The target was the relaxosome protein TraY from Betaproteobacteria.

Target sequence: MKDTASLSLTLDKLLIKRARVAAAKIGAPLNTVVSQQLQAFLDSFEQSEALGNQNFTILAEFSIGVRSANDAMKALSIRSPAELNRLLAVAKLPKPTVSEYEISRMVEALKTLSSGSET

Starting minibinder sequence: SDPIERWVRRTFRRLREEEGFTMADFAELIEEVARAIEREGEDSPPARALARRLRRAFRRFAPAWTAEHGGLD

Every structure and binding effect described here was predicted by computation, and none was measured.

## Design 1: A51R

Binder A51, in helix 3, had no lasting contact with the target. Adding A51R was predicted to make binding much weaker. The variant could not be placed reliably on the target, and the contacts did not explain why. The starting design was kept.

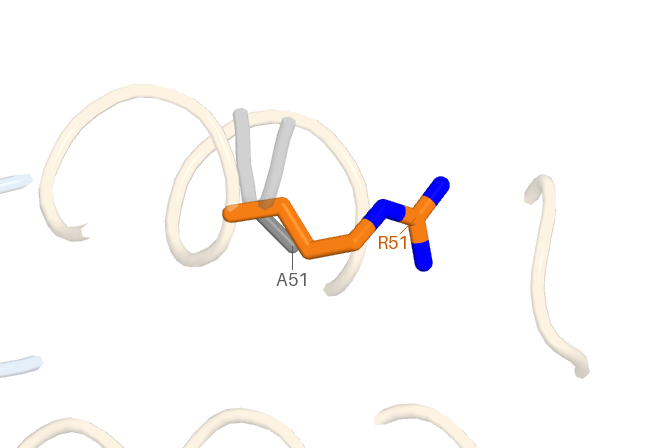
A51R laid onto the earlier pose, with the old side chain gray and the new one orange; target residues, blue in the close-ups, were too distant to draw here. The close-ups each come from a single predicted structure, whose polar contacts are dashed; the description keeps to bonds found in a majority of the models.

## Design 2: E40D+W65Y

Binder E40, in helix 2, formed a salt bridge with target K111 and lay near the like-charged target E108, while W65 in helix 3 had no steady partner. The model said E40D+W65Y left the interface about as strong as in the starting design.

D40 retained both charge interactions and also touched target V107, and Y65 stayed out of contact. The shorter acid appeared adequate in this combination, but neither substitution was carried forward.

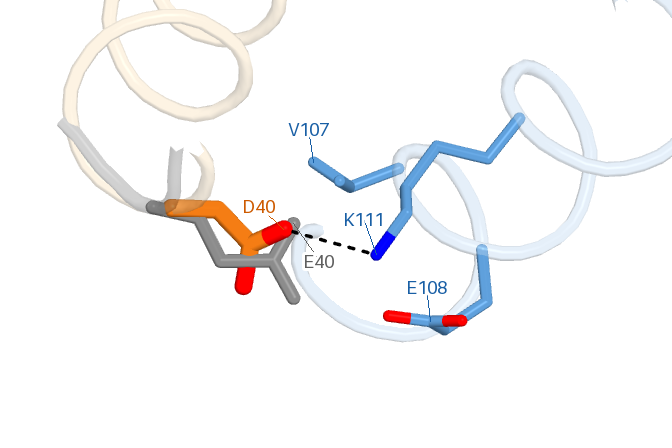
E40D with target V107, E108 and K111, the old binder laid onto the new pose.

## Design 3: E19K

Binder E19, at the end of helix 1, only grazed target F62, A69, P81 and N85. Applied to the starting design, E19K strongly favored predicted binding.

K19 lay along target P96, T97 and V98 and hydrogen-bonded to the T97 backbone. Elsewhere, binder L29 gained contact with target I103, and binder R53 lost its hydrogen bond to target S117. Lysine probably suited this target loop because its methylenes can cover nonpolar surface while its amine donates a hydrogen bond, which a carboxylate cannot do. This became the best design so far.

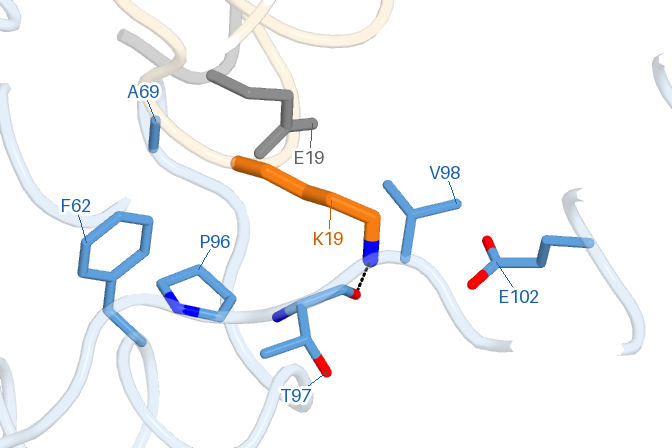
E19K with target F62, A69, P96, T97, V98 and E102.

## Design 4: T22V+T66Y

Binder T22, in the loop after helix 1, brushed target N85, and T66 in helix 3 made no steady contact. Following T22V+T66Y, the modelled complex was more stable than with E19K alone.

V22 rested against target P81 and A82, whereas Y66 found no partner. Trading a hydroxyl for a methyl beside these nonpolar residues was a plausible cause, although the substitutions were not tested separately. Both joined E19K in the best design so far.

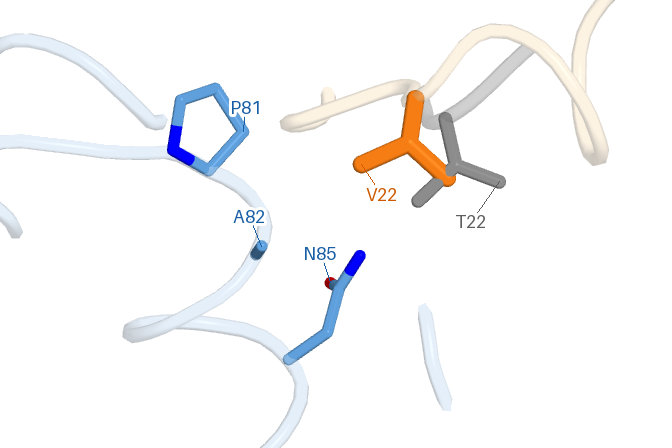
T22V with target P81, A82 and N85.

## Design 5: K19R+V22T

Binder K19 lay along target P96, T97 and V98, bonded to the T97 backbone, and binder V22 touched target P81 and A82. Carrying K19R+V22T, the binder was predicted to bind worse than the best design so far.

R19 kept P96 and the backbone bond and added a salt bridge to target E102, but no longer packed against T97 or V98. T22 kept only P81. The lost packing may have outweighed the new charge pair, though either substitution could have been responsible. Both were dropped.

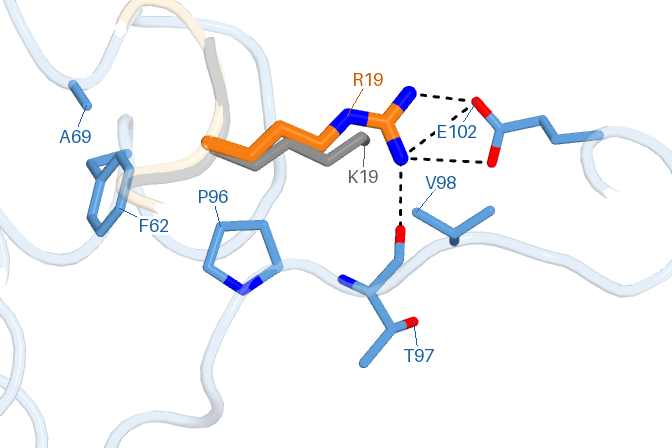
K19R with target F62, A69, P96, T97, V98 and E102.

## Design 6: L15H+E18R

In binder helix 1, L15 leaned on target V98, and E18 shared a backbone-to-backbone hydrogen bond with target A69. Adding L15H+E18R was expected to weaken binding relative to the best design so far.

R18 preserved the backbone bond, but H15 only skimmed target V98 and M106, and binder L29 lost target I103. A polar ring probably filled the leucine's space poorly, although the charge reversal at position 18 could also have contributed. The pair was not kept.

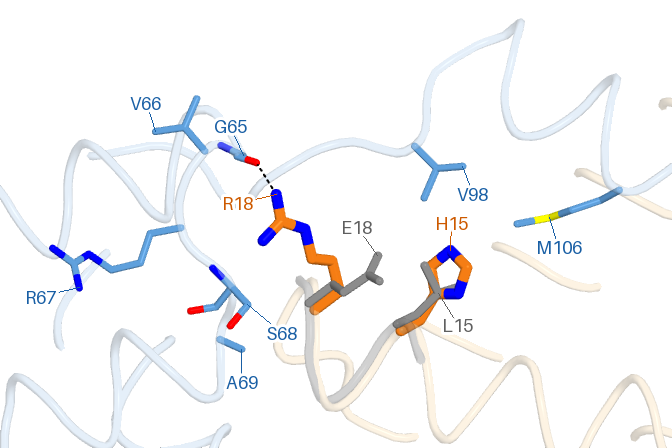
L15H+E18R with target G65 through A69, V98 and M106.

## Design 7: E40D

Binder E40 still paired with target K111, close to target E108. Applied alone to the best design so far, E40D strongly disfavored predicted binding and was discarded.

No dependable bound arrangement emerged. The same substitution had been tolerated alongside W65Y in the starting sequence, so shorter reach alone was not a sufficient explanation. The effect seemed to depend on the surrounding sequence, for reasons the contacts did not reveal.

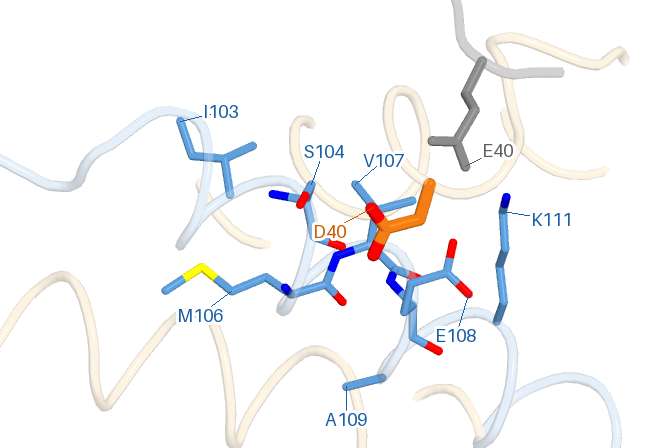
E40D laid onto the earlier pose, with target residues including V107, E108 and K111.

## Design 8: D25E

Binder D25, in helix 2, formed a salt bridge with target K95. The model said D25E greatly weakened the interface compared with the best design so far.

E25 held no steady contact and the binder shifted, pulling its R16 away from target P81 and its V22 away from target P81 and A82. Since the charge was unchanged, the site probably depended on aspartate's length and geometry. D25 was retained.

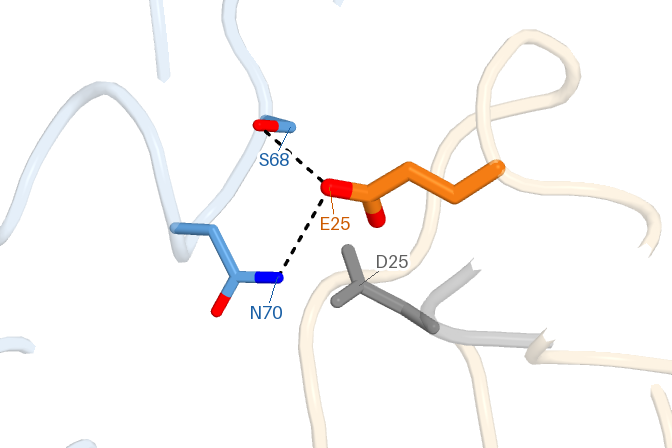
D25E with target S68 and N70, the old binder laid onto the new pose.

## Design 9: E18L

Binder E18 met target A69 through a hydrogen bond between their backbones. Following E18L, the computed complex was about as stable as that of the best design so far.

L18 made the same bond, which likely explained the tolerance: main-chain atoms remain available when the side chain changes. This also pointed toward L15H as the costlier half of design 6, without proving it. E18L was not adopted.

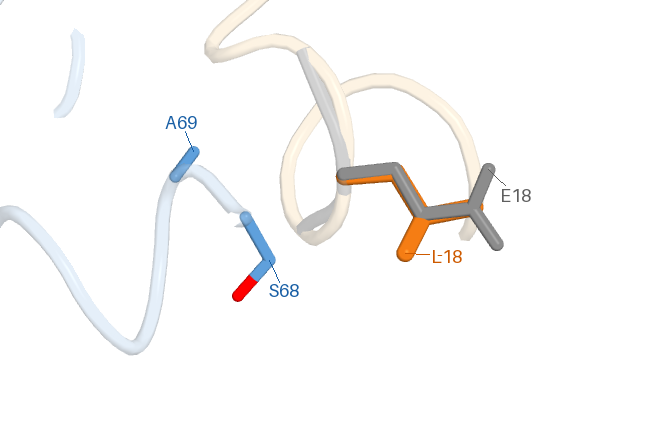
E18L with target S68 and A69.

## Design 10: D25P

Proline replaced binder D25, the helix 2 partner of target K95. Carrying D25P, the binder was predicted to bind worse than the best design so far.

P25 had no lasting target contact. Proline lacks a charge and can strain a helix, but the feature shared with D25E was loss of the K95 salt bridge, making that a likely contributor to both results. The substitution was set aside.

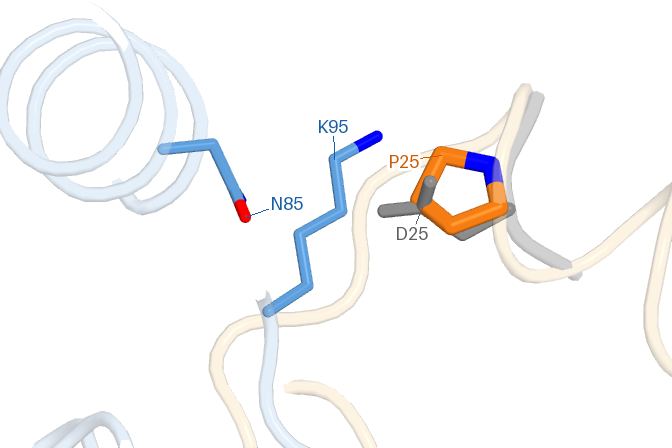
D25P with target N85 and K95.

## Design 11: G20F

Binder G20, in the loop after helix 1, hydrogen-bonded through its backbone to target N85. Adding G20F to the best design so far was expected to make binding much weaker.

F20 pressed against target P81 and N85 without that hydrogen bond, and binder L50 gained target S114. Meanwhile, binder R16 lost P81, and binder V22 lost target P81 and A82. The ring probably displaced its neighbors or disturbed a turn suited to glycine, so the new contacts came at a cost. G20 stayed.

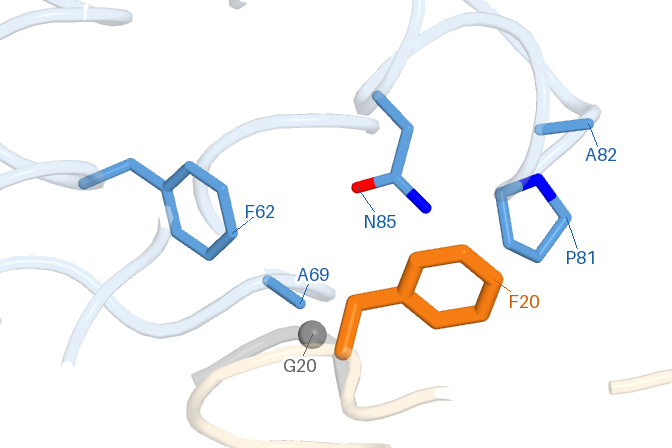
G20F with target F62, A69, P81, A82 and N85.

## Design 12: P3Y+E17R

In binder helix 1, P3 touched target L113 and S117, while E17 rested on target N70 and made backbone-to-backbone hydrogen bonds with target A69 and N70. The model said P3Y+E17R left the interface roughly as strong as in the best design so far.

Y3 kept L113 but lost S117, and R17 reproduced the glutamate's contacts. Reliance on the backbone probably made the charge at position 17 unimportant, although offsetting effects could not be excluded. Neither substitution was carried forward.

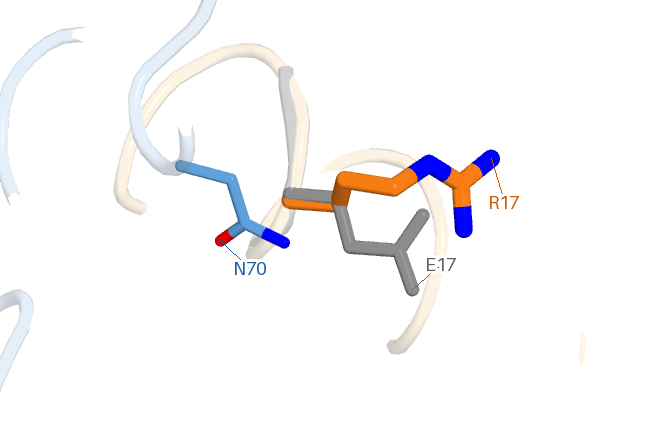
E17R with target N70.

## Design 13: I4M+W7T

In binder helix 1, I4 contacted target L110, and W7 spanned target M106, L110 and L113. Applied to the best design so far, I4M+W7T heavily disfavored binding in the prediction and was rejected.

The variant's position on the target was too uncertain to assign contacts. Threonine was probably too small to cover the hydrophobic surface under the indole ring, but its effect could not be separated from that of I4M.

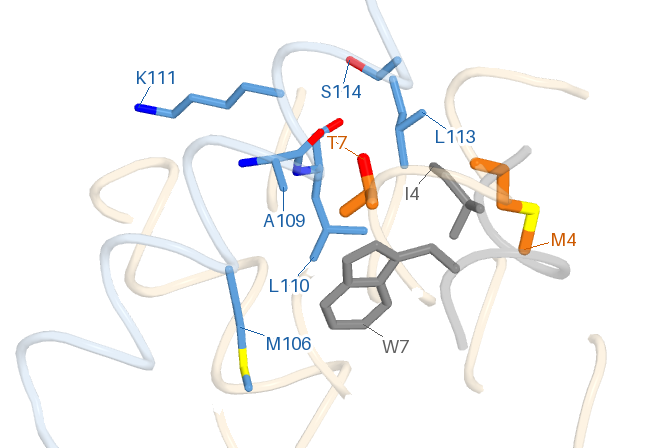
I4M+W7T laid onto the earlier pose, with target residues including M106, L110 and L113.

## Design 14: R16E+G20L

Binder R16, in helix 1, lay against target P81, and the backbone of loop residue G20 bonded to target N85. Following R16E+G20L, the modelled complex was far less stable than that of the best design so far.

L20 reached target F62, A69, P81 and L84 but lacked the N85 bond. E16 had no steady partner, and binder E17 lost its hold on target A69 and N70. As with G20F, bulk at position 20 seemed to disrupt nearby contacts, though R16E may have shared the blame. Both were dropped.

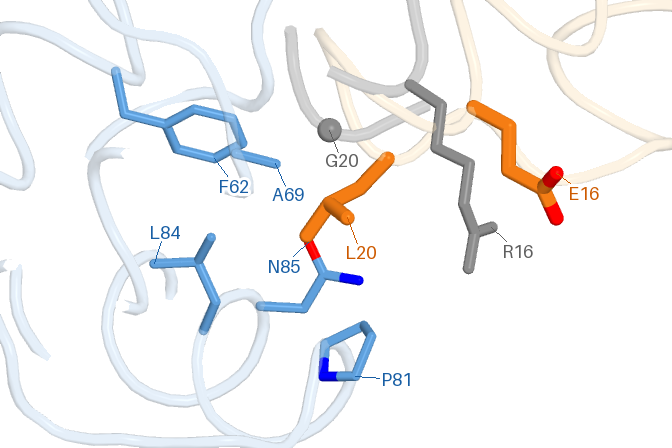
R16E+G20L with target F62, A69, P81, L84 and N85.

## Design 15: W7N

Binder W7, which covered target M106, L110 and L113 from helix 1, was changed on its own. Carrying W7N, the binder was predicted to bind far worse than the best design so far.

No reliable placement was found. Here a change at position 7 was enough by itself, probably because a small polar amide could not replace a broad aromatic face against methionine and leucine. W7 was retained.

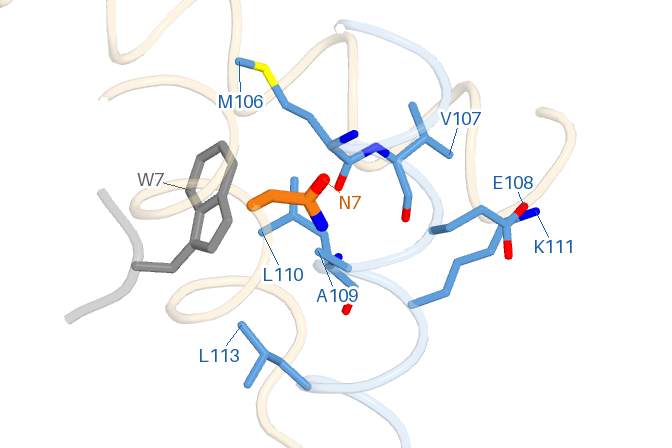
W7N laid onto the earlier pose, with target M106 through K111 and L113.

## Design 16: L15V

Binder L15 reached from helix 1 to target V98. Adding L15V to the best design so far was expected to weaken binding greatly.

V15 made no steady contact, and the binder moved: its R16, V22 and L29 lost target P81, A82 and I103, respectively. Together with the histidine variant, this suggested that leucine's reach and shape mattered as well as its hydrophobicity. The substitution was not kept.

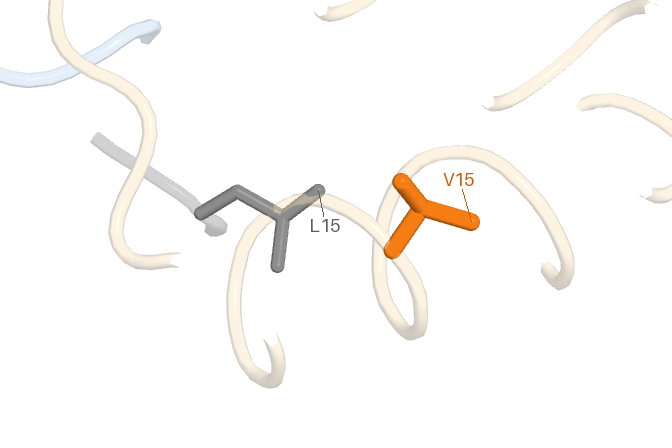
L15V with the old binder laid onto the new pose and no target residue near enough to draw.

## Design 17: I4E

Binder I4, early in helix 1, sat against target L110. The model said I4E severely weakened the interface relative to the best design so far.

The complex could not be modelled with confidence. A carboxylate beside leucine would likely give up water without gaining a polar partner, while also removing a hydrophobic contact. I4 was retained.

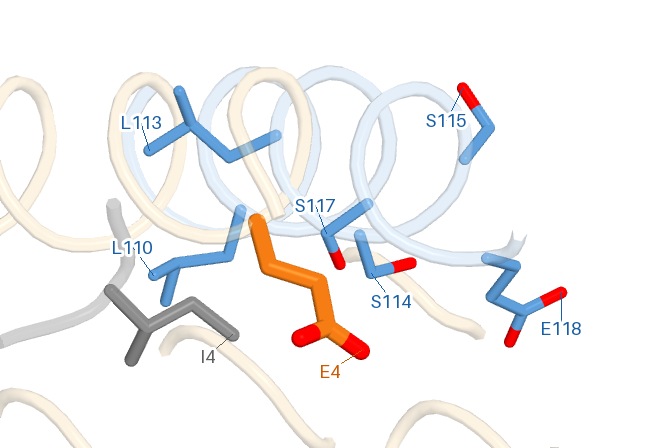
I4E laid onto the earlier pose, with target residues including L110, L113 and S114.

## The best design overall

The best design was design 4, carrying E19K+T22V+T66Y. It was predicted to bind far better than the starting design, with a confidently modelled interface.

Final sequence: SDPIERWVRRTFRRLREEKGFVMADFAELIEEVARAIEREGEDSPPARALARRLRRAFRRFAPAWYAEHGGLD

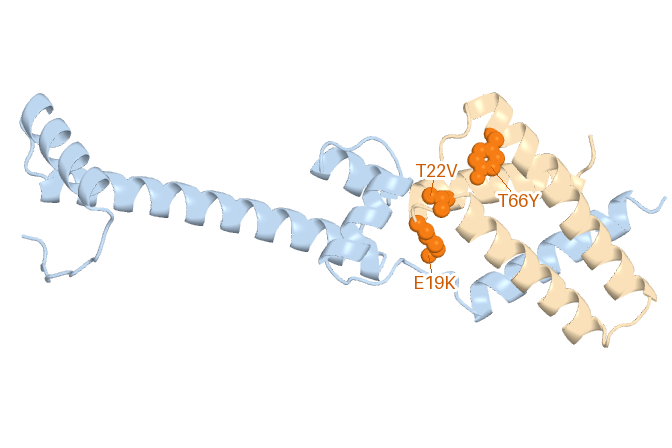
The whole final complex, with the target pale blue, the binder pale orange and the side chains changed by E19K+T22V+T66Y as orange spheres.

## What the predictions favored

Along the target helix bearing I103, M106, V107, L110 and L113, the predictions favored hydrophobic cover, with a large aromatic at binder W7 and a nonpolar side chain at I4. Binder L29, V33, I37, L50 and L54 completed this surface but were never varied. At the target loop P96 to V98, they favored leucine at binder position 15 and lysine at 19, which combined packing with a hydrogen bond to the target backbone and gave the clearest gain.

Near target P81, A82 and N85, the preferred binder loop had glycine at 20 and probably valine at 22. Aspartate at binder position 25 suited target K95, and glutamate at 40 was the safer partner for target K111. Binder positions 17 and 18, which bonded through their backbones, appeared more permissive, and Y66 had no demonstrated role.

The predictions argued against small polar residues at binder position 7, an acid at 4, a shorter side chain at 15 and bulk at 20. They also cautioned against assuming that conservative substitutions were safe: L15V, D25E and E40D each preserved the side chain's chemical class, yet each sharply reduced the best design's predicted binding.